Biochemist: Which surface does this nanobody cover? The target is an Hcp1 family type VI secretion system effector.

Target sequence: MAFDMHLKFGSGDVEIKGASNHAKHKDQVPIIAWSWGTSNTGNLHTGAGYAAGGKANVKDISITKYVDSCSNALLNACCTGARVDSATLYVTNATGEQSDYVTIELSEGVMITSVSTGGSGGEDRLTENVTLHFGKFKYSFQPQDDKGKKQGGTKDFTFNMQEVKKS

Starting nanobody: QVQLVESGGGLVQPGGSLRLSCAASGFTVGEHNMTWVRQAPGKGPEWIAVIYRLGNTERTDSTKGRFTISRDNAKNTLYLQMTSLKPEDTALYYCAKNLITNDGYGIAYRGPGTQVTVSS

Predicted complex (target, then binder):
């Protein structure tokens, strides 16, 4: 099973137009790779402690993309601290339906926290890694079978790191 | 409601100084990239200076270092200190909330401006 991956930037102090010509993700930023995770410090093993217990740690999202016409805007935003209001990572099944499999919606402010550019003499195109810091996320998963056909409703989870809100 | 209001313009002789102010409401100037732009009669808008959210600044080479942007976050106010003024500095000066694009810089929102006139 293959995936097409895209990052859509919302409005804000940065307006980014990516290179995608994908029918459902036109002008979004094509993504080669991404990684993201959360952790919790855990305190079940401390026994008698009343110390500040486990707290959720939500990592910045890391993406890898080819250097393109939006790279300058991303570098500028990182160096100057400019923000967008939101961004959405789409992981789309590359089947004939091309439906979304995983979606991560970022909101309550999105910062570009790093841009790392590099290349190899053996590669056709330069790549860069970009990290995003954000105030709130909504993780959505659409169950699908081996052929990319949807099975059941979307499952989601929302977490606001800046304040607790009902979603 | 976002609002930017410039003040401090007026008539000044060549070689003089002015300090322009831009009072902001509806948002915090320190949370954004903020810029000064001027527009002289018969010309298009000209970017003058920017102060970034992180506090560093850039300015156009065309003013030869005579103009300095700054801000006061406690007063939510942006400033342009102008020195050694020349007749070619005559223009409407306005502040703006900056927008970064693939092609460089744009303007998300601007004020109505304050007129600076430099004449002997």
């Amino acid at each position: 099973m293959a995936f097409d991956m895209h990052l859509k930037f919302g409005s804000g102090d940065v307006e980014i137009k990516g290179a995608s010509n994908h029918a459902k993700h036109k002008d979004q930023v094509p993504i080669i790779a991404w990684s993201w995770g959360t952790s919790n410090t855990g305190n079940l093993h401390t026994g008698a402690g009343y110390a500040a217990g486990g707290k959720a740690n939500v990592k910045d999202i890391s993406i890898t993309k080819y250097v393109d016409s939006c790279s300058n805007a991303l570098l500028n935003a990182c160096c100057t601290g400019a923000r967008v209001d939101s961004a959405t990572l789409y992981v789309t099944n590359a089947t004939g339906e091309q439906s979304d499999y995983v979606t991560i919606e970022l909101s309550e402010g999105v910062m570009i926290t790093s841009v790392s550019t590099g290349g190899s003499g053996g590669e056709d195109r330069l790549t860069e890694n970009v990290t995003l810091h954000f105030g709130k996320f909504k993780y959505s998963f659409q169950p699908q079978d081996d052929k990319g056909k949807k099975q059941g409703g979307t499952k989601d989870f929302t977490f606001n790191m800046q304040e607790v809100k009902k979603s | 409601q976002v609002q930017l209001v410039e003040s401090g313009g007026g008539l000044v002789q060549p070689g003089g100084s002015l300090r322009l102010s831009c009072a902001a409401s509806g948002f915090t100037v320190g949370e954004h990239n903020m810029t000064w732009v001027r527009q002289a009669p018969g010309k298009g808008p000209e970017w003058i200076a920017v102060i970034y959210r992180l506090g560093n600044t850039e300015r156009t080479d065309s003013t030869k270092g005579r103009f300095t942007i700054s801000r006061d976050n406690a007063k939510n106010t942006l400033y342009l200190q102008m020195t050694s003024l020349k007749p070619e500095d005559t223009a409407l000066y306005y502040c703006a909330k900056n927008l970064i694009t693939n092609d460089g810089y744009g303007i998300a929102y601007r004020g109505p401006g304050t007129q600076v006139t430099v004449s002997s």

Structural biologist: It covers a target loop around Asp13 to Lys17, a helical stretch including Ala73, Asn76 and Thr80, and the following loop through Arg83. The nanobody's CDR3 lies along the first loop and the helix, CDR2 sits at Thr80 and Gly81, and CDR1 reaches Asp13, Thr80 and Arg83. Numbering is sequential along each chain, with no antibody scheme. Every structure and outcome here is computed, not measured in an assay.

Biochemist: Which direction does binding move with N98I?

Structural biologist: Upward, in the prediction. Asn98 in CDR3 only grazes target Asp13, and isoleucine does the same. Elsewhere, binder Arg53 loses its backbone hydrogen bond to target Thr80, so the contacts don't explain the gain. A branched, nonpolar side chain may suit the shape of CDR3. This variant becomes the parent, the best design so far and the basis for the next comparison.

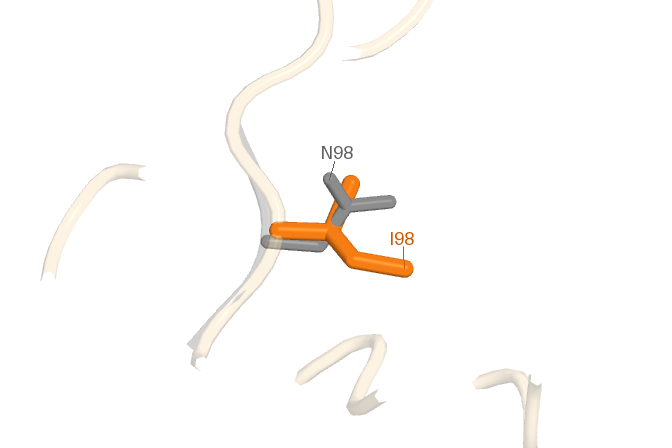
N98I is shown with the old side chain gray and the new one orange; target residues, blue in close-ups, are too distant to be drawn here. Throughout, dashed lines are the polar contacts of just the one model drawn; the discussion ignores those that don't recur across predictions.

Biochemist: How would you categorise Y105N: affinity-enhancing, affinity-reducing or affinity-neutral?

Structural biologist: Affinity-enhancing, as modelled. Tyr105 in CDR3 rests against Asn76 of the target helix and hydrogen-bonds to it. Asparagine keeps a hydrogen bond without the ring, and binder Ile100 gains contact with target Ala77. I infer that a small polar group suffices here and may let the loop settle against the helix. The mutation is kept.

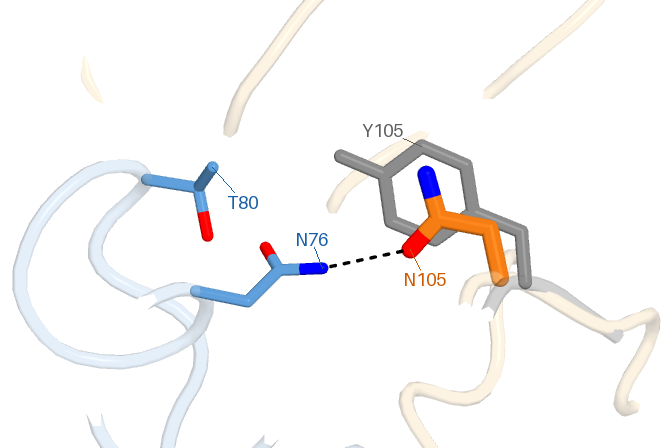
Y105N is shown with target Asn76 and Thr80.

Biochemist: Would one anticipate a variant with K97Y, I100V and N102S to bind less well than the parent?

Structural biologist: Yes, much weaker binding is predicted. All three lie in CDR3. Tyrosine at 97 gives up lysine's salt bridge to target Asp13. Valine at 100 keeps the backbone hydrogen bonds to target Asp13 and Glu15 but no longer reaches Ala77. Binder Asn102 hydrogen-bonds to target Ser69 and the Lys17 backbone and lies against Ser69 and Cys70, whereas serine bonds to the Ser69 backbone and, through its own backbone, to Asn72. The nanobody also shifts on the target. The lost charge pair is a plausible cost, but no single mutation can be blamed. The parent stays.

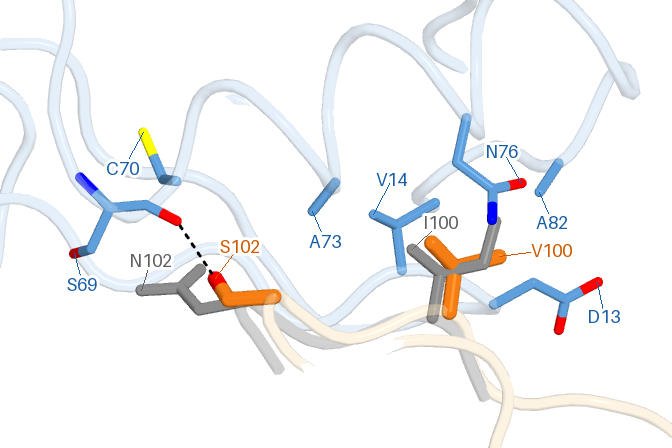
I100V and N102S are shown with target residues including Asp13, Val14, Ser69, Cys70 and Asn76.

Biochemist: With R53W, is binding tightened or loosened?

Structural biologist: Greatly loosened, by the look of the prediction. Arg53 in CDR2 lies against target Gly81 and Arg83, despite the two positive charges. Tryptophan keeps those contacts, removes the like-charge pairing and reaches target Met111, but binder Leu54 loses its backbone hydrogen bond to target Thr80. The rigid ring may fit only by displacing the CDR2 backbone. It is dropped.

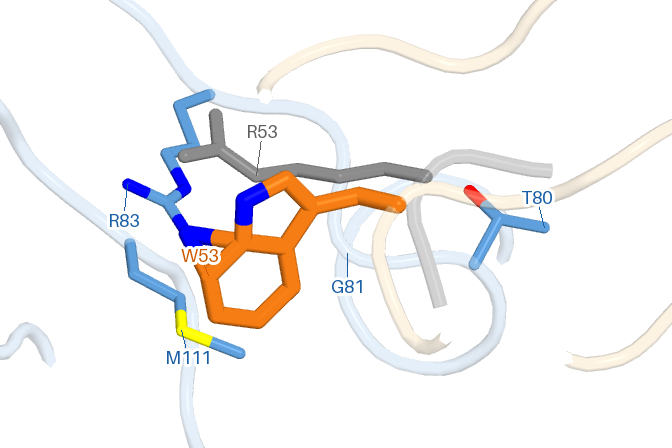
R53W is shown with target Thr80, Gly81, Arg83 and Met111.

Biochemist: Is it fair to say that T101I outperforms the parent?

Structural biologist: No, it is predicted to underperform. Either side chain at this CDR3 position only brushes target Glu15 and Ala73. Binder Glu31 even gains a salt bridge to target Arg83, so the contacts leave the decline unexplained. Threonine stays.

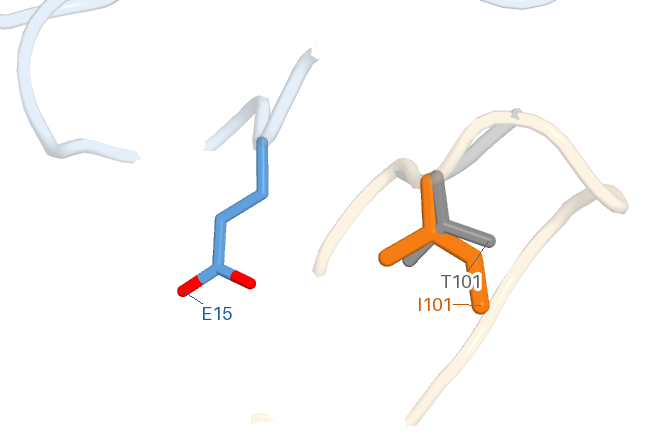
T101I is shown with target Glu15.

Biochemist: Does T28S compromise recognition of the target?

Structural biologist: No, predicted recognition is essentially unaffected. The mutation removes a methyl group in CDR1, where neither residue makes a lasting contact with the target. The parent is unchanged.

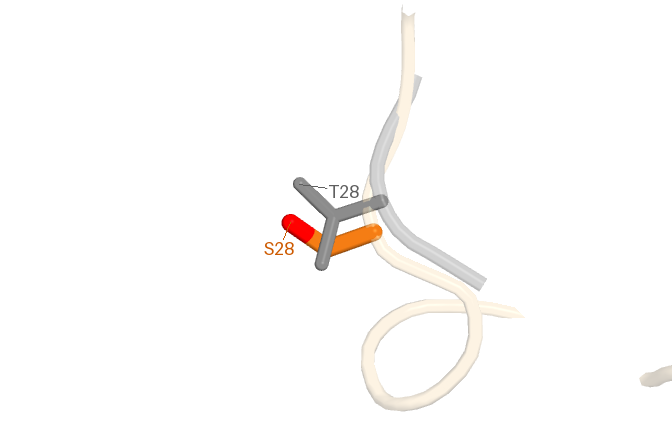
T28S is shown, with no target residue near enough to draw.

Biochemist: Which way does binding move with T57I?

Structural biologist: Nowhere; the prediction stays about flat. This CDR2 position has no consistent partner on the target before or after, so the extra hydrophobic surface presumably has nothing to cover. It isn't carried forward.

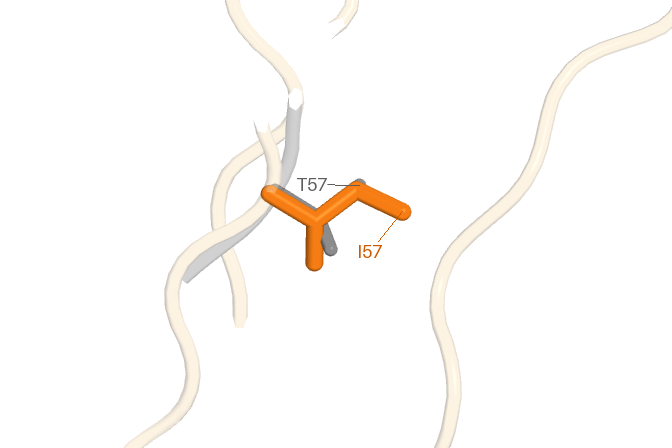
T57I is shown, with no target residue in drawing range.

Biochemist: Take N56Q, I100V and G106D together. Do they enhance affinity, reduce it or leave it alone?

Structural biologist: They enhance predicted affinity. In CDR2, the longer Gln56 just reaches target Cys79, where asparagine has no stable contact. In CDR3, Val100 again gives up target Ala77 while keeping its backbone bonds and its packing against Val14, Ala73 and Asn76. Neither glycine nor aspartate at 106 engages the target steadily. Elsewhere, binder Glu31 gains the salt bridge to target Arg83, and the backbone of binder Asn102 gains a hydrogen bond to target Asn72.

Those indirect gains may contribute, but the credit belongs to the set, and all three enter the parent. Since valine is acceptable here, the earlier triple's decline more likely involves K97Y, N102S or that particular combination.

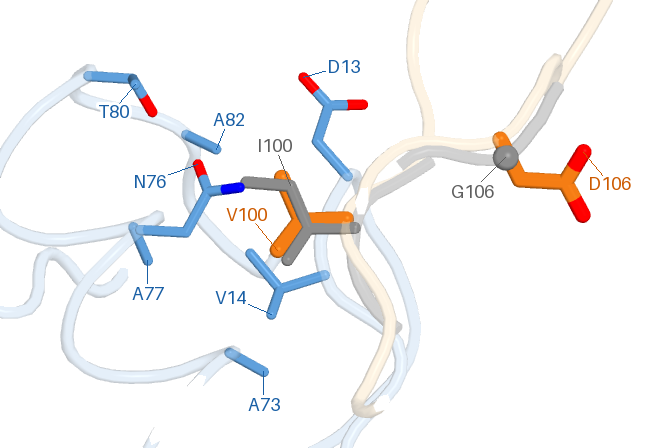
I100V and G106D are shown with target residues including Asp13, Val14, Ala73, Asn76 and Ala77.

Biochemist: Should one expect weaker binding from E31D, L99K and N105L combined?

Structural biologist: Yes, far weaker binding is expected. In CDR1, aspartate is one carbon shorter than Glu31 and loses the salt bridge to target Arg83. In CDR3, Leu99 lies across target Asp13, Val14 and Glu15, while lysine contacts only Glu15, although it forms a salt bridge there. The leucine side chain at 105 cannot hydrogen-bond to target Asn76, and binder Asn102 loses its bond to target Asn72. One new charge pair apparently can't offset these losses, though their shares are unknown. None is kept.

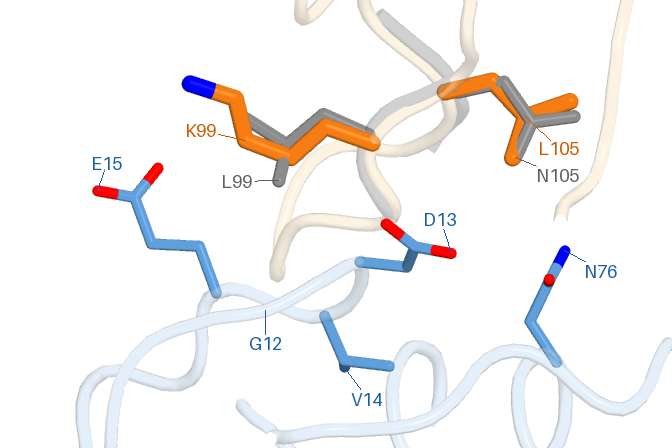
L99K and N105L are shown with target Gly12, Asp13, Val14, Glu15 and Asn76.

Biochemist: On the current parent, does R53W tighten or loosen binding?

Structural biologist: It loosens modelled binding sharply again. Here binder Arg53 has a backbone hydrogen bond to target Thr80 and also bonds to the Gly81 backbone. Tryptophan loses both while adding contact with target Met111, and binder Leu54 again loses its Thr80 bond. The same result on two parents suggests that CDR2's hydrogen bonds matter more than extra hydrophobic contact.

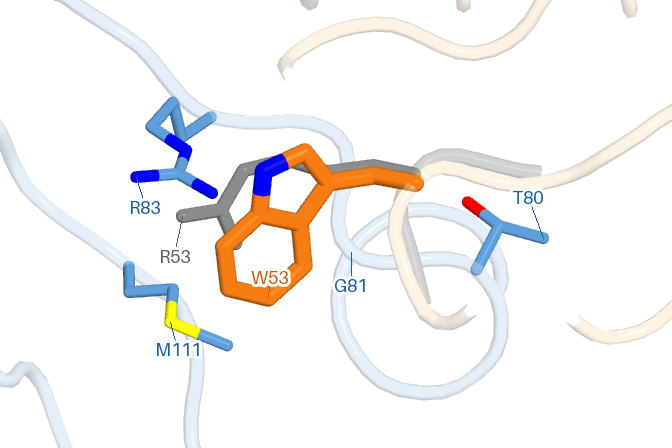
R53W is shown beside target Thr80, Gly81, Arg83 and Met111.

Biochemist: Does R53E outperform the parent?

Structural biologist: No, it underperforms in the prediction. Glutamate turns the like-charge pairing with target Arg83 into a salt bridge, and keeps the Thr80 backbone bond and the Gly81 packing. But the hydrogen bond to Gly81 goes, binder Glu31 loses its own bridge to Arg83, and binder Asn102 loses its bond to target Asn72. The two glutamates may compete for one arginine, so the new bridge merely replaces an existing one. Arg53 stays.

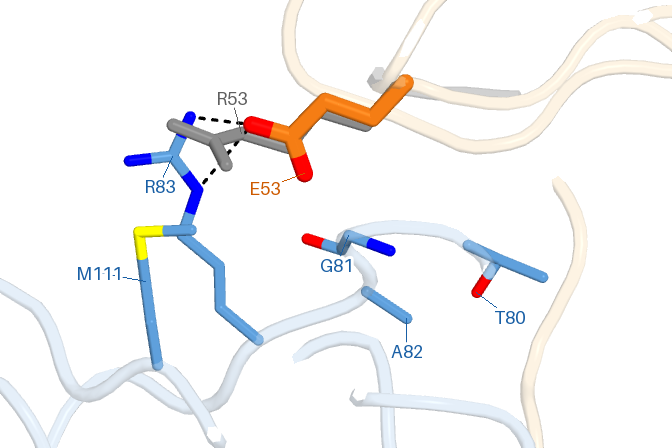
R53E is shown with target Thr80, Gly81, Ala82, Arg83 and Met111.

Biochemist: Is recognition compromised by I98V?

Structural biologist: No, computed recognition is about the same. Valine, like isoleucine, only skims target Asp13. Both are nonpolar and beta-branched, which fits the idea that this position acts through the shape of CDR3. The parent keeps isoleucine.

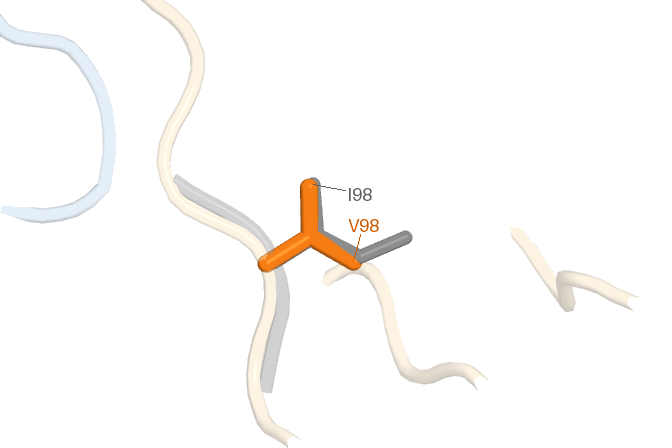
I98V is shown, with no target residue close enough to appear.

Biochemist: In which direction does V100N move binding?

Structural biologist: Downward, as predicted. Asparagine at this CDR3 position preserves the backbone bonds to target Asp13 and Glu15 and the contacts with Val14, Ala73 and Asn76. It even adds hydrogen bonds to Asn76 and the Ala73 backbone. However, an amide must shed water to sit against nonpolar Val14 and Ala73, and the new bonds probably don't repay that cost. Valine is retained.

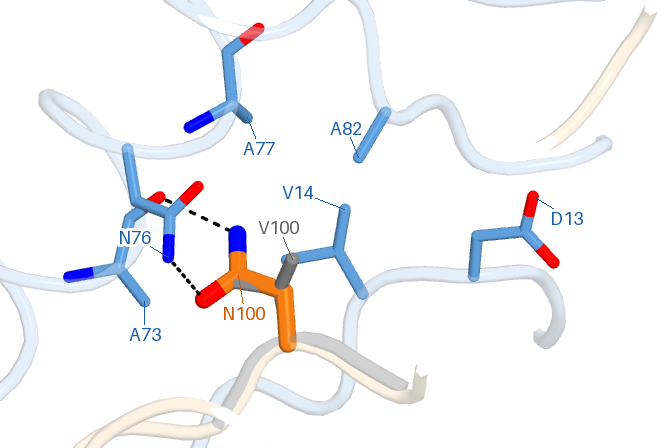
V100N is shown with target residues including Asp13, Val14, Ala73 and Asn76.

Biochemist: Is L99A affinity-enhancing, affinity-reducing or neutral?

Structural biologist: Affinity-reducing, as computed. Leu99 in CDR3 spans target Asp13, Val14 and Glu15, whereas alanine loses Val14 and hardly reaches the other two. Binder Asn102 also loses its bond to target Asn72. Although this target loop is acidic, it seems to offer a carbon surface that leucine is long enough to cover. Leucine stays.

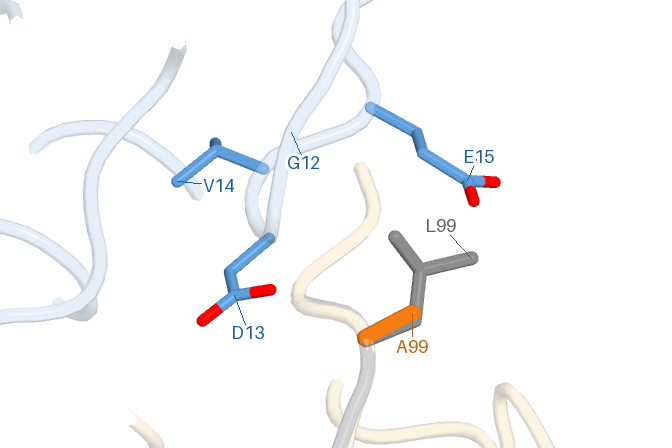
L99A is shown with target Gly12, Asp13, Val14 and Glu15.

Biochemist: Would you anticipate weaker binding than the parent's with H32Y, L99H and N102Q?

Structural biologist: Yes, weaker binding is predicted. In CDR1, tyrosine still touches target Asp13 but lacks His32's hydrogen bond to it. In CDR3, histidine at 99 keeps only target Val14. Glutamine at 102 retains the bond to the target's Lys17 backbone and the packing at Ser69 and Cys70, adding contact with Lys17 and hydrogen bonds to Ser69, but it loses Asn72. Binder Glu31 gains a backbone hydrogen bond to target Arg83, while binder Val100 loses contact with target Ala73. Poorer coverage around Asp13 may outweigh the gains, though this round can't separate the mutations. The parent stands.

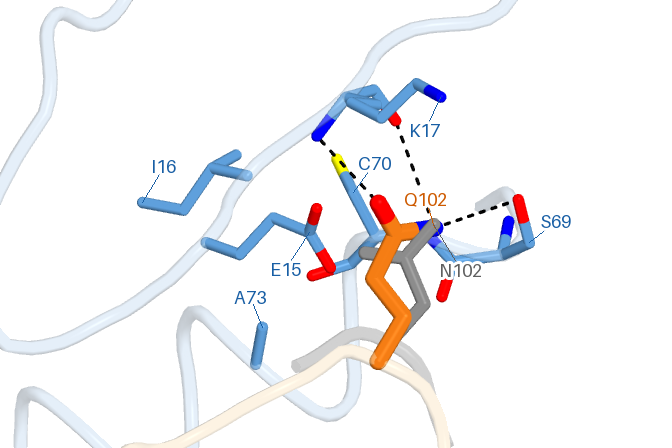
N102Q is shown with target residues including Glu15, Lys17, Ser69 and Cys70.

Biochemist: Which design is best overall?

Structural biologist: The one carrying N56Q, N98I, I100V, Y105N and G106D. It is predicted to bind far better than the starting nanobody, and its interface is modelled with confidence.

Its sequence is: QVQLVESGGGLVQPGGSLRLSCAASGFTVGEHNMTWVRQAPGKGPEWIAVIYRLGQTERTDSTKGRFTISRDNAKNTLYLQMTSLKPEDTALYYCAKILVTNDGNDIAYRGPGTQVTVSS

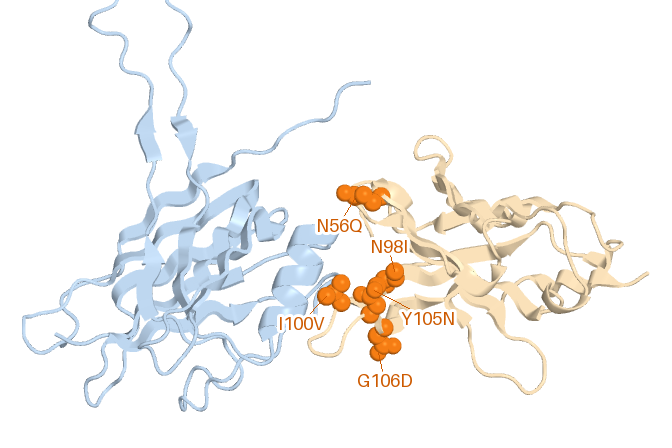
The whole final complex is shown with the target pale blue, the binder pale orange and the side chains that differ from the start as orange spheres.

Biochemist: So what does this target want from a binder?

Structural biologist: The predictions favor two sets of backbone hydrogen bonds: binder residue 100 with target Asp13 and Glu15, and binder Arg53 and Leu54 with target Thr80, which binder Asn33 and Tyr52 also contact. In CDR3, they favor leucine at 99 to cover the target loop, valine or isoleucine at 100 against target Val14 and Ala73, and a small polar asparagine at 105 for target Asn76. Isoleucine or valine also suits 98, despite little direct contact.

Around these, the favored design pairs binder Glu31 with target Arg83, binder His32 and Lys97 with target Asp13, and binder Asn102 with target Lys17, Ser69, Cys70 and Asn72. Those four binder positions change only in combinations, so their individual importance is less certain.

The predictions argue against tryptophan or glutamate at 53, alanine at 99, asparagine at 100 and isoleucine at 101. An added contact seems a poor trade here if it disturbs a backbone bond, displaces an existing salt bridge or puts a polar group on the nonpolar patch.